Side-chain changes in a nanobody modelled against an ESX-1 secretion-associated protein

The target was an ESX-1 secretion-associated protein from Nonomuraea cavernae, possibly a single domain of it.

Target sequence: MHDHVMMTPTDIKSAGSRYIALGSALEERARAFRDDAAPTPRCFGLVEGASRELDDHYLDFYTETSDYITDLHRKLTAAGTALLRIGRNQERVEAHEQEQIRRLPHGD

Starting nanobody, numbered sequentially along its chain: QVQLVESGGGLVQAGGSLRLSCTASGRTDSIDAMAWFRQAPGKEREFLATVIVDDDYIYYMDSVKGRFTISRDKGKNTVYLQMDSLKPEDTAVYYCTAYTFDPRPRTYWGQGTQVTVSS

This is the structural model for those sequences.
Amino acid sequence: MHDHVMMTPTDIKSAGSRYIALGSALEERARAFRDDAAPTPRCFGLVEGASRELDDHYLDFYTETSDYITDLHRKLTAAGTALLRIGRNQERVEAHEQEQIRRLPHGD
Amino acid sequence: QVQLVESGGGLVQAGGSLRLSCTASGRTDSIDAMAWFRQAPGKEREFLATVIVDDDYIYYMDSVKGRFTISRDKGKNTVYLQMDSLKPEDTAVYYCTAYTFDPRPRTYWGQGTQVTVSS
Repeated sequence: MHDHVMMTPTDIKSAGSRYIALGSALEERARAFRDDAAPTPRCFGLVEGASRELDDHYLDFYTETSDYITDLHRKLTAAGTALLRIGRNQERVEAHEQEQIRRLPHGD
Repeated sequence: QVQLVESGGGLVQAGGSLRLSCTASGRTDSIDAMAWFRQAPGKEREFLATVIVDDDYIYYMDSVKGRFTISRDKGKNTVYLQMDSLKPEDTAVYYCTAYTFDPRPRTYWGQGTQVTVSS
């Protein structure tokens, strides 16, 4: 690990905050998709057979896409929250170690 | 199962200050972080800042850094947004959010509070 730039607790928390921001931005896009692309009953007209097939295929596409975008923004927000926890926990460990070092008897 | 109520919005002159409050109720012991957003008319929602529960860390977007300050009242499950040096472009509905991770990740939103900054 000595060859890598170590992420500080602050860097981890900053990344977490940015993921939360990204999750919210994607949520707004997901809402816009649902509002703009939502199928209406018989959105391809009333021509029997063909209209039902198009309606079914479009509904499948809409549902899968809506579910995917919804899942993605939730995962980004969850990752952000997890990073905030990780950064906070790492900072607590480092503060504890610093406090123990300060209490060691030494020449000062 | 977390409810958020924002308050403190209103009309203020440019250069003025305003303090928003967000009070959480319900299962507040599970909240990991809280944040502020705003949405101006005709604009997408903008993330402003986060605060981590039980931590001093606060993250601010550059657009508000130095002018806005988050603080927290642990006894009341309340987060504040102090807004100084307000500009007309700060006019927006301000939203509070809360984030939980356990038992599953969730985001909770308040209803929003209107802030209007006049010249």

All structures and effects on binding were computed with a model, and none was measured.

The first step was Val53Leu/Asp54Val/Asp55Gln, in CDR2. Val53 and Asp54 had formed backbone hydrogen bonds to target Arg88 and Arg92, respectively, while Asp55 paired with target Lys13, rested against Arg88 and lay near the like-charged Glu91. Predicted binding was far weaker, and no reliable pose emerged. Removing negative charge beside these basic residues may have been costly.

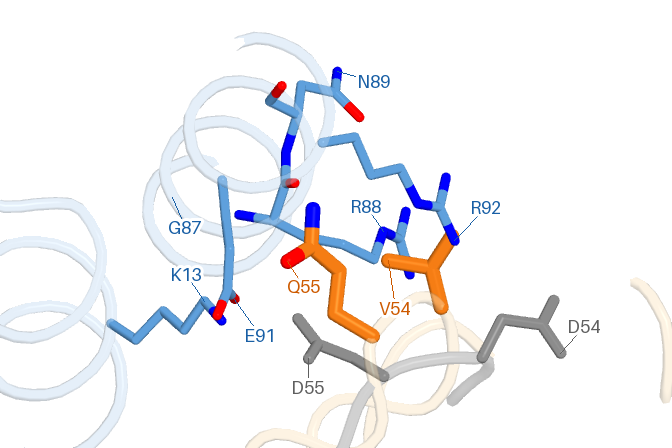
Asp54Val and Asp55Gln overlaid on the earlier pose near target Lys13, Arg88 and Arg92, with old side chains gray, new ones orange and target residues blue. Each close-up shows one of several predicted models, with close polar atoms joined by dashes; the text counts only contacts that most of the models share.

Step 2 introduced Ile52Ser/Tyr57Leu/Thr107Ser. Ile52 had lain against target Lys13, Leu84 and Arg88. Tyr57 touched target Thr10 and Lys13 and hydrogen-bonded to the Ser14 backbone, while Thr107 grazed target Thr77. The modelled interface deteriorated sharply, leaving the placement uncertain. The smaller CDR2 side chains plausibly covered less of the target.

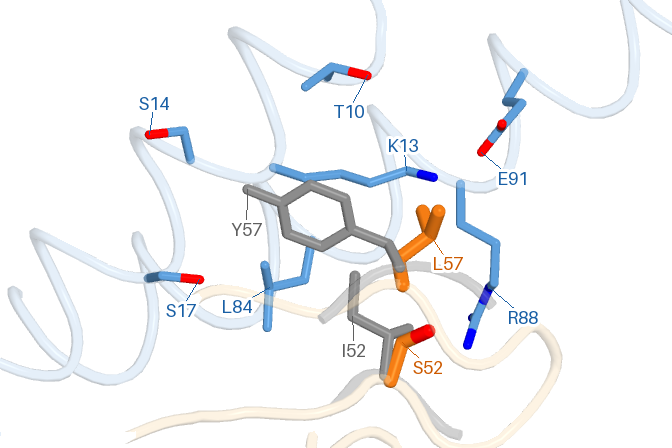
Ile52Ser and Tyr57Leu overlaid on the earlier pose near target Lys13, Ser14, Leu84 and Arg88.

Asp32Asn/Asp54Asn/Asp55Glu followed. Asp32, in CDR1, had contacted target Thr81 and formed a salt bridge with Arg85, and the other aspartates engaged target Arg92, Lys13 and Arg88. By the model, this variant was much less likely to bind, and it had no dependable pose. The shapes changed little, which suggested that charge or exact reach mattered.

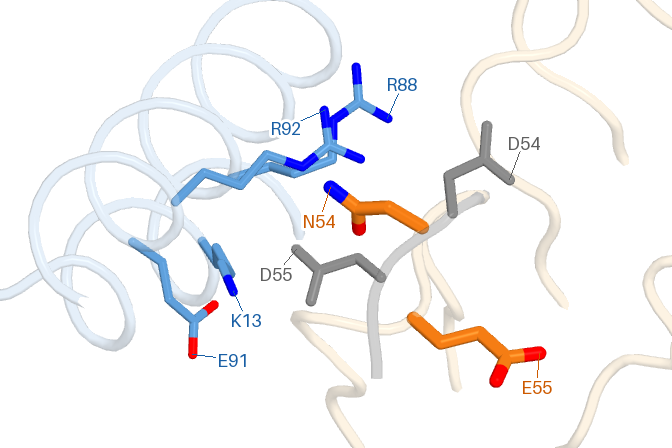
Asp54Asn and Asp55Glu overlaid on the earlier pose near target Lys13, Arg88 and Arg92.

Step 4 combined Asp55Glu/Tyr99His. Asp55 had bridged to target Lys13, and Tyr99, in CDR3, lay on target Ile20 and Thr77. The pair was predicted to destabilize the complex severely, and the model could not place it with confidence. Glutamate kept the charge but was longer, and histidine was more polar than tyrosine; either could have been responsible.

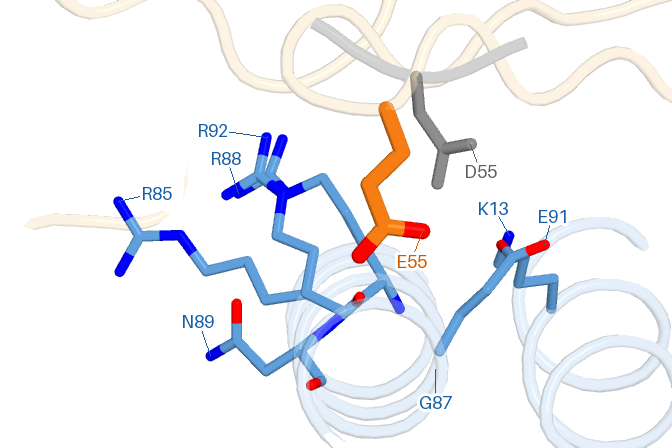
Asp55Glu overlaid on the earlier pose among target Lys13, Arg88, Glu91 and Arg92.

In Asp32Leu/Tyr99Asp/Thr107Trp, the original residues had supplied the salt bridge to target Arg85, packing on Ile20 and Thr77, and a marginal touch on Thr77, respectively. Predicted binding fell steeply, with no trustworthy pose. Possible causes included a nonpolar group facing arginine, a charge beside isoleucine and the bulk of tryptophan.

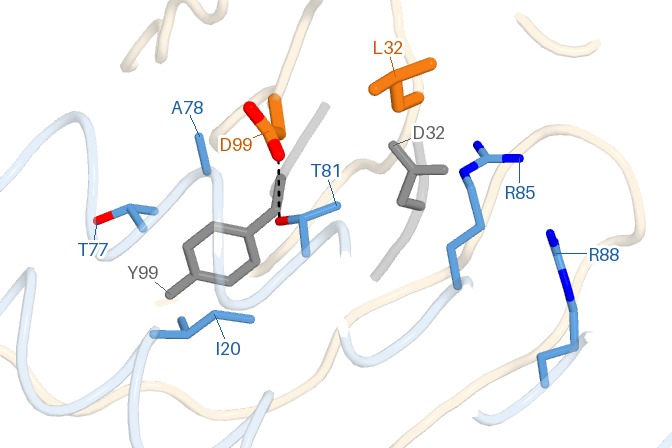
Asp32Leu and Tyr99Asp with target Ile20, Thr77, Thr81 and Arg85.

Step 6 was Asp32Gln/Tyr57Lys/Tyr59Asp. Asp32 had paired with target Arg85, and Tyr57 touched target Thr10, Lys13 and Ser14. Tyr59 covered target Ser14, Ser17 and Arg18, hydrogen-bonding to the arginine. The changes were predicted to diminish binding greatly and gave no settled pose. Aromatic surface was lost, and the new lysine may have been repelled by target Lys13.

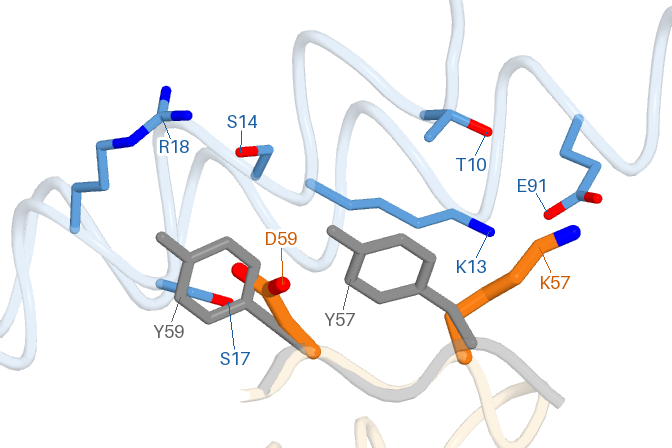
Tyr57Lys and Tyr59Asp overlaid on the earlier pose near target Lys13, Ser14, Ser17 and Arg18.

Next came Asp55Thr/Pro105Gly, replacing the partner of target Lys13 and a CDR3 proline that sat on target Ala78. The modelled interface was far poorer, and its geometry was unresolved. Threonine could not form a salt bridge, and glycine may have loosened the loop.

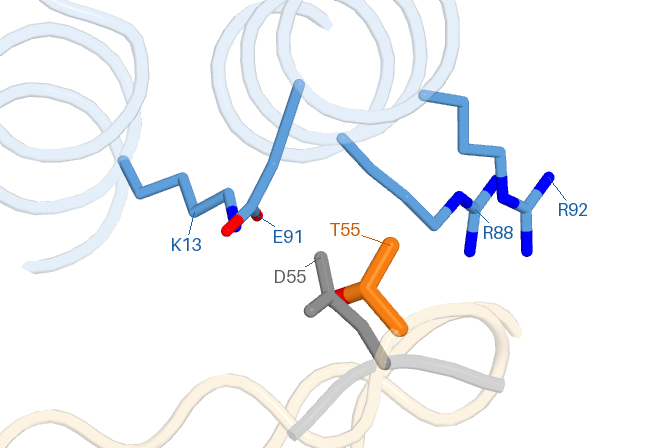
Asp55Thr overlaid on the earlier pose near target Lys13, Arg88, Glu91 and Arg92.

Step 8, Asp55Arg/Pro105Met, revisited the same residues, which had contacted target Lys13 and Arg88, and Ala78, respectively. The model judged binding much less likely and offered no firm pose. Although arginine could in principle have paired with target Glu91, the surrounding positive charge probably opposed it. Methionine also removed the proline's backbone constraint.

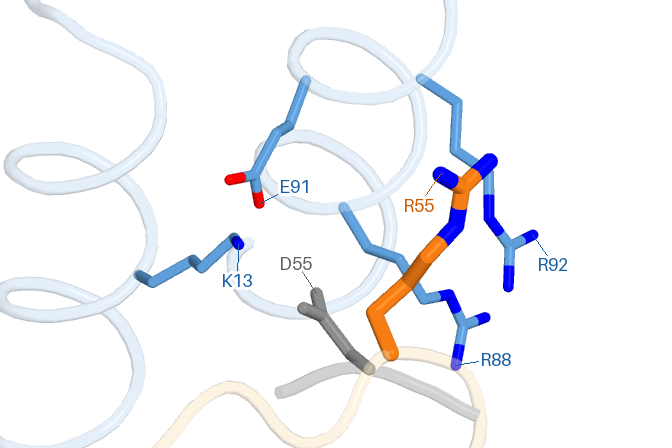
Asp55Arg overlaid on the earlier pose near target Lys13, Arg88, Glu91 and Arg92.

Ala33Leu/Asp55Glu/Tyr59Asp altered a CDR1 alanine that brushed target Leu84, the aspartate paired with target Lys13, and the tyrosine over target Ser14, Ser17 and Arg18. A large loss of predicted binding followed, without a credible pose. Asp55Glu had now appeared in several poorly scoring variants, but never alone, so its own cost remained unknown.

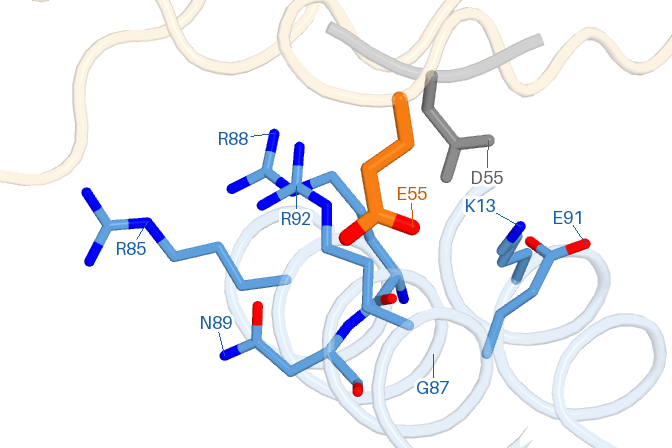
Asp55Glu overlaid on the earlier pose beside target Lys13, Arg88, Glu91 and Arg92.

Step 10 tested Ile52Gln/Phe101Glu/Pro105Leu. Ile52 had touched target Lys13, Leu84 and Arg88; Phe101, in CDR3, lay across target Thr81, Ala82 and Arg85; and Pro105 met target Ala78. The modelled interface deteriorated markedly, and no pose was convincing. Polar groups at 52 and 101 probably suited the nonpolar parts of this helix poorly, despite its arginines.

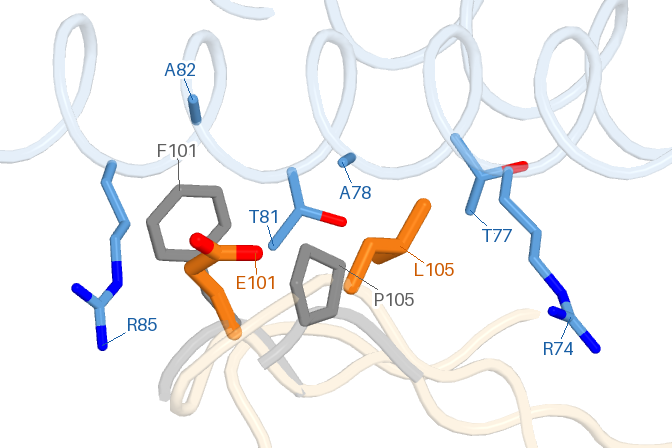
Phe101Glu and Pro105Leu overlaid on the earlier pose near target Ala78, Thr81, Ala82 and Arg85.

In Ala33Arg/Tyr59Phe, the alanine had only skimmed target Leu84, whereas the tyrosine had packed on target Ser14, Ser17 and Arg18 and hydrogen-bonded to the last. Predicted binding was again far weaker, with the placement in doubt. Phenylalanine lacked the hydroxyl, and arginine may have been too large or too positive. The starting nanobody remained the best design so far.

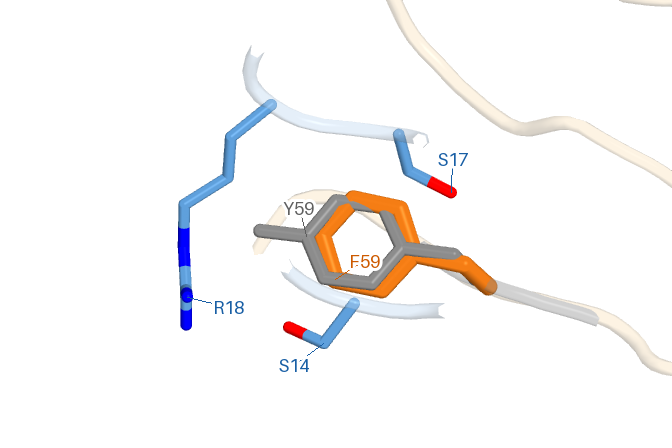
Tyr59Phe overlaid on the earlier pose near target Ser14, Ser17 and Arg18.

Step 12 was Arg106Glu/Thr107Asn, in CDR3. Arg106 had made no persistent contact, and Thr107 had just reached target Thr77. The modelled interface improved, and both changes were carried forward. Glu106 formed a salt bridge with target Arg74, and Asn107 packed against and hydrogen-bonded to target Thr77. Reversing a charge beside arginine probably helped, although the two changes were not separated. Elsewhere, binder Phe47 reached target Ser17 and binder Asp54 paired with target Arg88. Ile52 traded target Lys13 and Arg88 for Arg85, and Val53 lost its hydrogen bond.

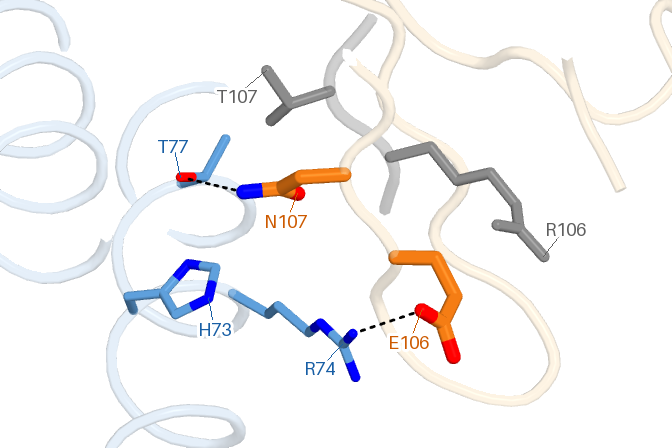
Arg106Glu and Thr107Asn with target His73, Arg74 and Thr77.

Asp55Pro/Phe101Trp was made on this new background, where Asp55 formed salt bridges with target Arg88 and Arg92, and Phe101 lay on target Ala78 and Thr81. The changes were predicted to destabilize the complex greatly and yielded no reliable pose. Proline removed the charge and may have distorted CDR2, while tryptophan may have crowded the helix.

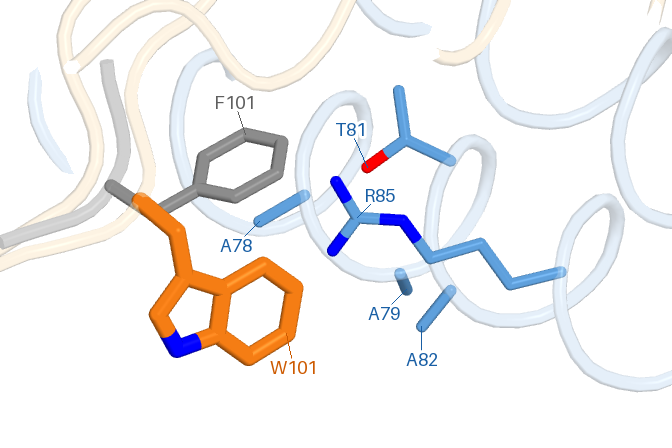
Phe101Trp with target Ala78, Thr81, Ala82 and Arg85.

Step 14 introduced Asp32Ala/Tyr99Asn/Pro105Val. In the best design so far, Asp32 only brushed target Arg85, Tyr99 touched target Thr77, and Pro105 rested on target Arg74 and Ala78. Predicted binding was weaker. Ala32 made no lasting contact and Val105 merely grazed target Arg74, although Asn99 kept target Thr77 and hydrogen-bonded to Thr81. Binder Phe101 exchanged target Ala78 for Ala82 and Arg85, and binder Tyr59 gained a hydrogen bond to target Ser17. Lost packing around Ala78 may have outweighed these gains.

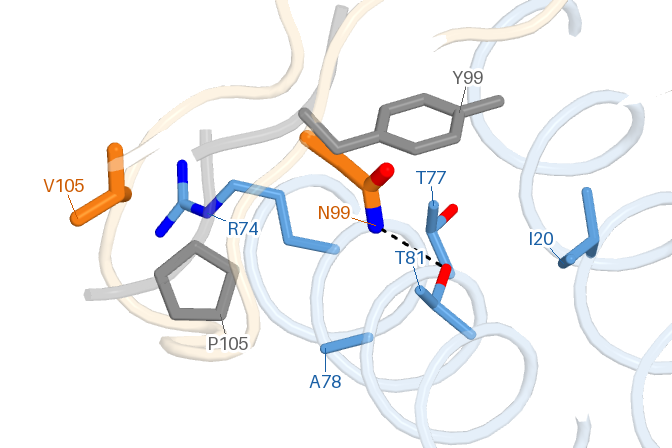
Tyr99Asn and Pro105Val with target Arg74, Thr77, Ala78 and Thr81.

Phe101Leu/Asn107Glu replaced the ring on target Ala78 and Thr81 and the amide hydrogen-bonded to target Thr77. By the model, the variant was far less likely to bind than the best design so far, and its pose was indeterminate. Leucine may have fitted the surface less well, or a second glutamate beside binder Glu106 may have been unfavorable.

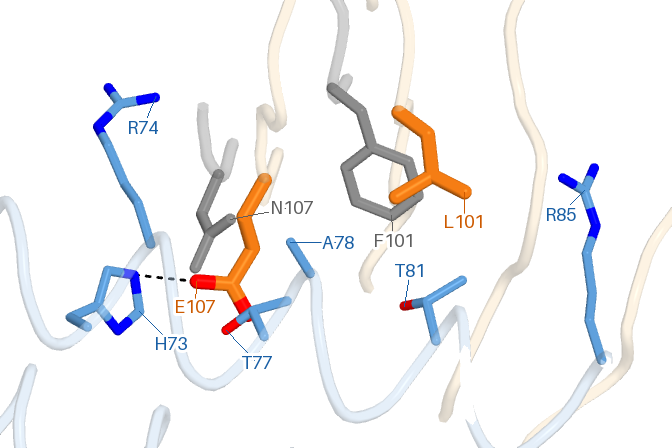
Phe101Leu and Asn107Glu with target Arg74, Thr77, Ala78 and Thr81.

Step 16 was Ala33Ser/Ile52Phe/Tyr99Leu. Ala33 had lightly touched target Thr81, Ile52 had lain against target Leu84 and Arg85, and Tyr99 against target Thr77. The changes were predicted to boost binding and were retained. Ser33 stayed peripheral, Phe52 added target Thr81 to the isoleucine's contacts, and Leu99 settled on target Ala78 and Thr81. Binder Phe37 gained target Ile20, whereas Phe47 left target Ala21, Phe101 left target Thr81, and Asn107 lost its hydrogen bond. Better nonpolar coverage around Thr81 was a plausible explanation, though no single change could be credited.

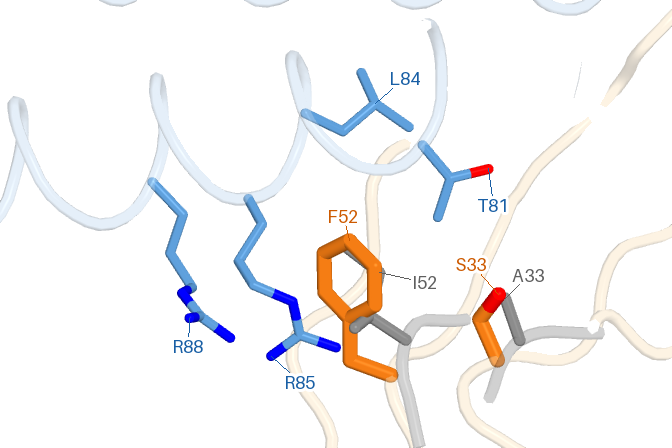
Ala33Ser and Ile52Phe with target Thr81, Leu84, Arg85 and Arg88.

The best design overall carried Ala33Ser/Ile52Phe/Tyr99Leu/Arg106Glu/Thr107Asn. Its predicted binding was far stronger than that of the starting nanobody, although confidence in the modelled interface was only moderate.

Final sequence: QVQLVESGGGLVQAGGSLRLSCTASGRTDSIDSMAWFRQAPGKEREFLATVFVDDDYIYYMDSVKGRFTISRDKGKNTVYLQMDSLKPEDTAVYYCTALTFDPRPENYWGQGTQVTVSS

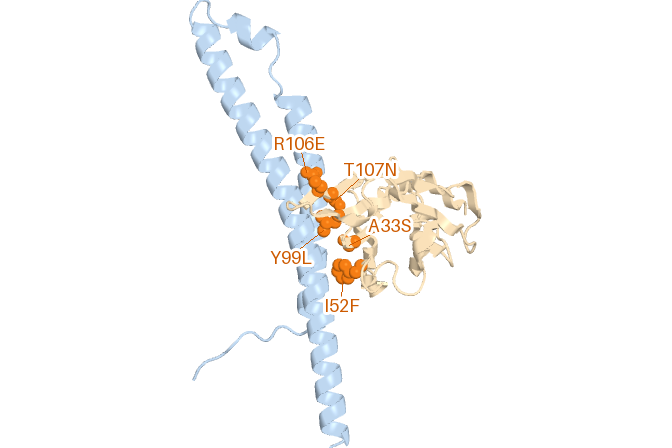
The whole final complex, with the target pale blue, the binder pale orange and side chains that differ from the start as orange spheres.

The predictions favored acidic binder residues opposite the target's arginines: Asp32 at Arg85, Asp54 at Arg85 and Arg88, Asp55 at Arg88 and Arg92, and Glu106 at Arg74. They favored nonpolar packing on the same helix, with binder Phe52 on target Thr81, Leu84 and Arg85, Leu99 on Ala78 and Thr81, Phe101 on Ala78, and Pro105 on Arg74 and Ala78. Binder Tyr57 and Tyr59 supplied rings and hydroxyls around target Lys13, Ser17, Leu84 and Arg88. The unchanged framework also contributed, with binder Phe37 and Phe47 covering target Ile20, and binder Arg45 pairing with target Glu27 and Glu28.

The predictions disfavored variants that replaced binder Asp55, even with glutamate, or that altered Asp32, Asp54, Tyr57, Tyr59, Phe101 or Pro105. The same held for polar residues at 52 or 99 and bulky ones at 33. Because every step combined changes, these preferences were inferences. Overall, the model favored nonpolar side chains over the target's Ala78, Thr81 and Leu84, flanked by carboxylates that reached its arginines.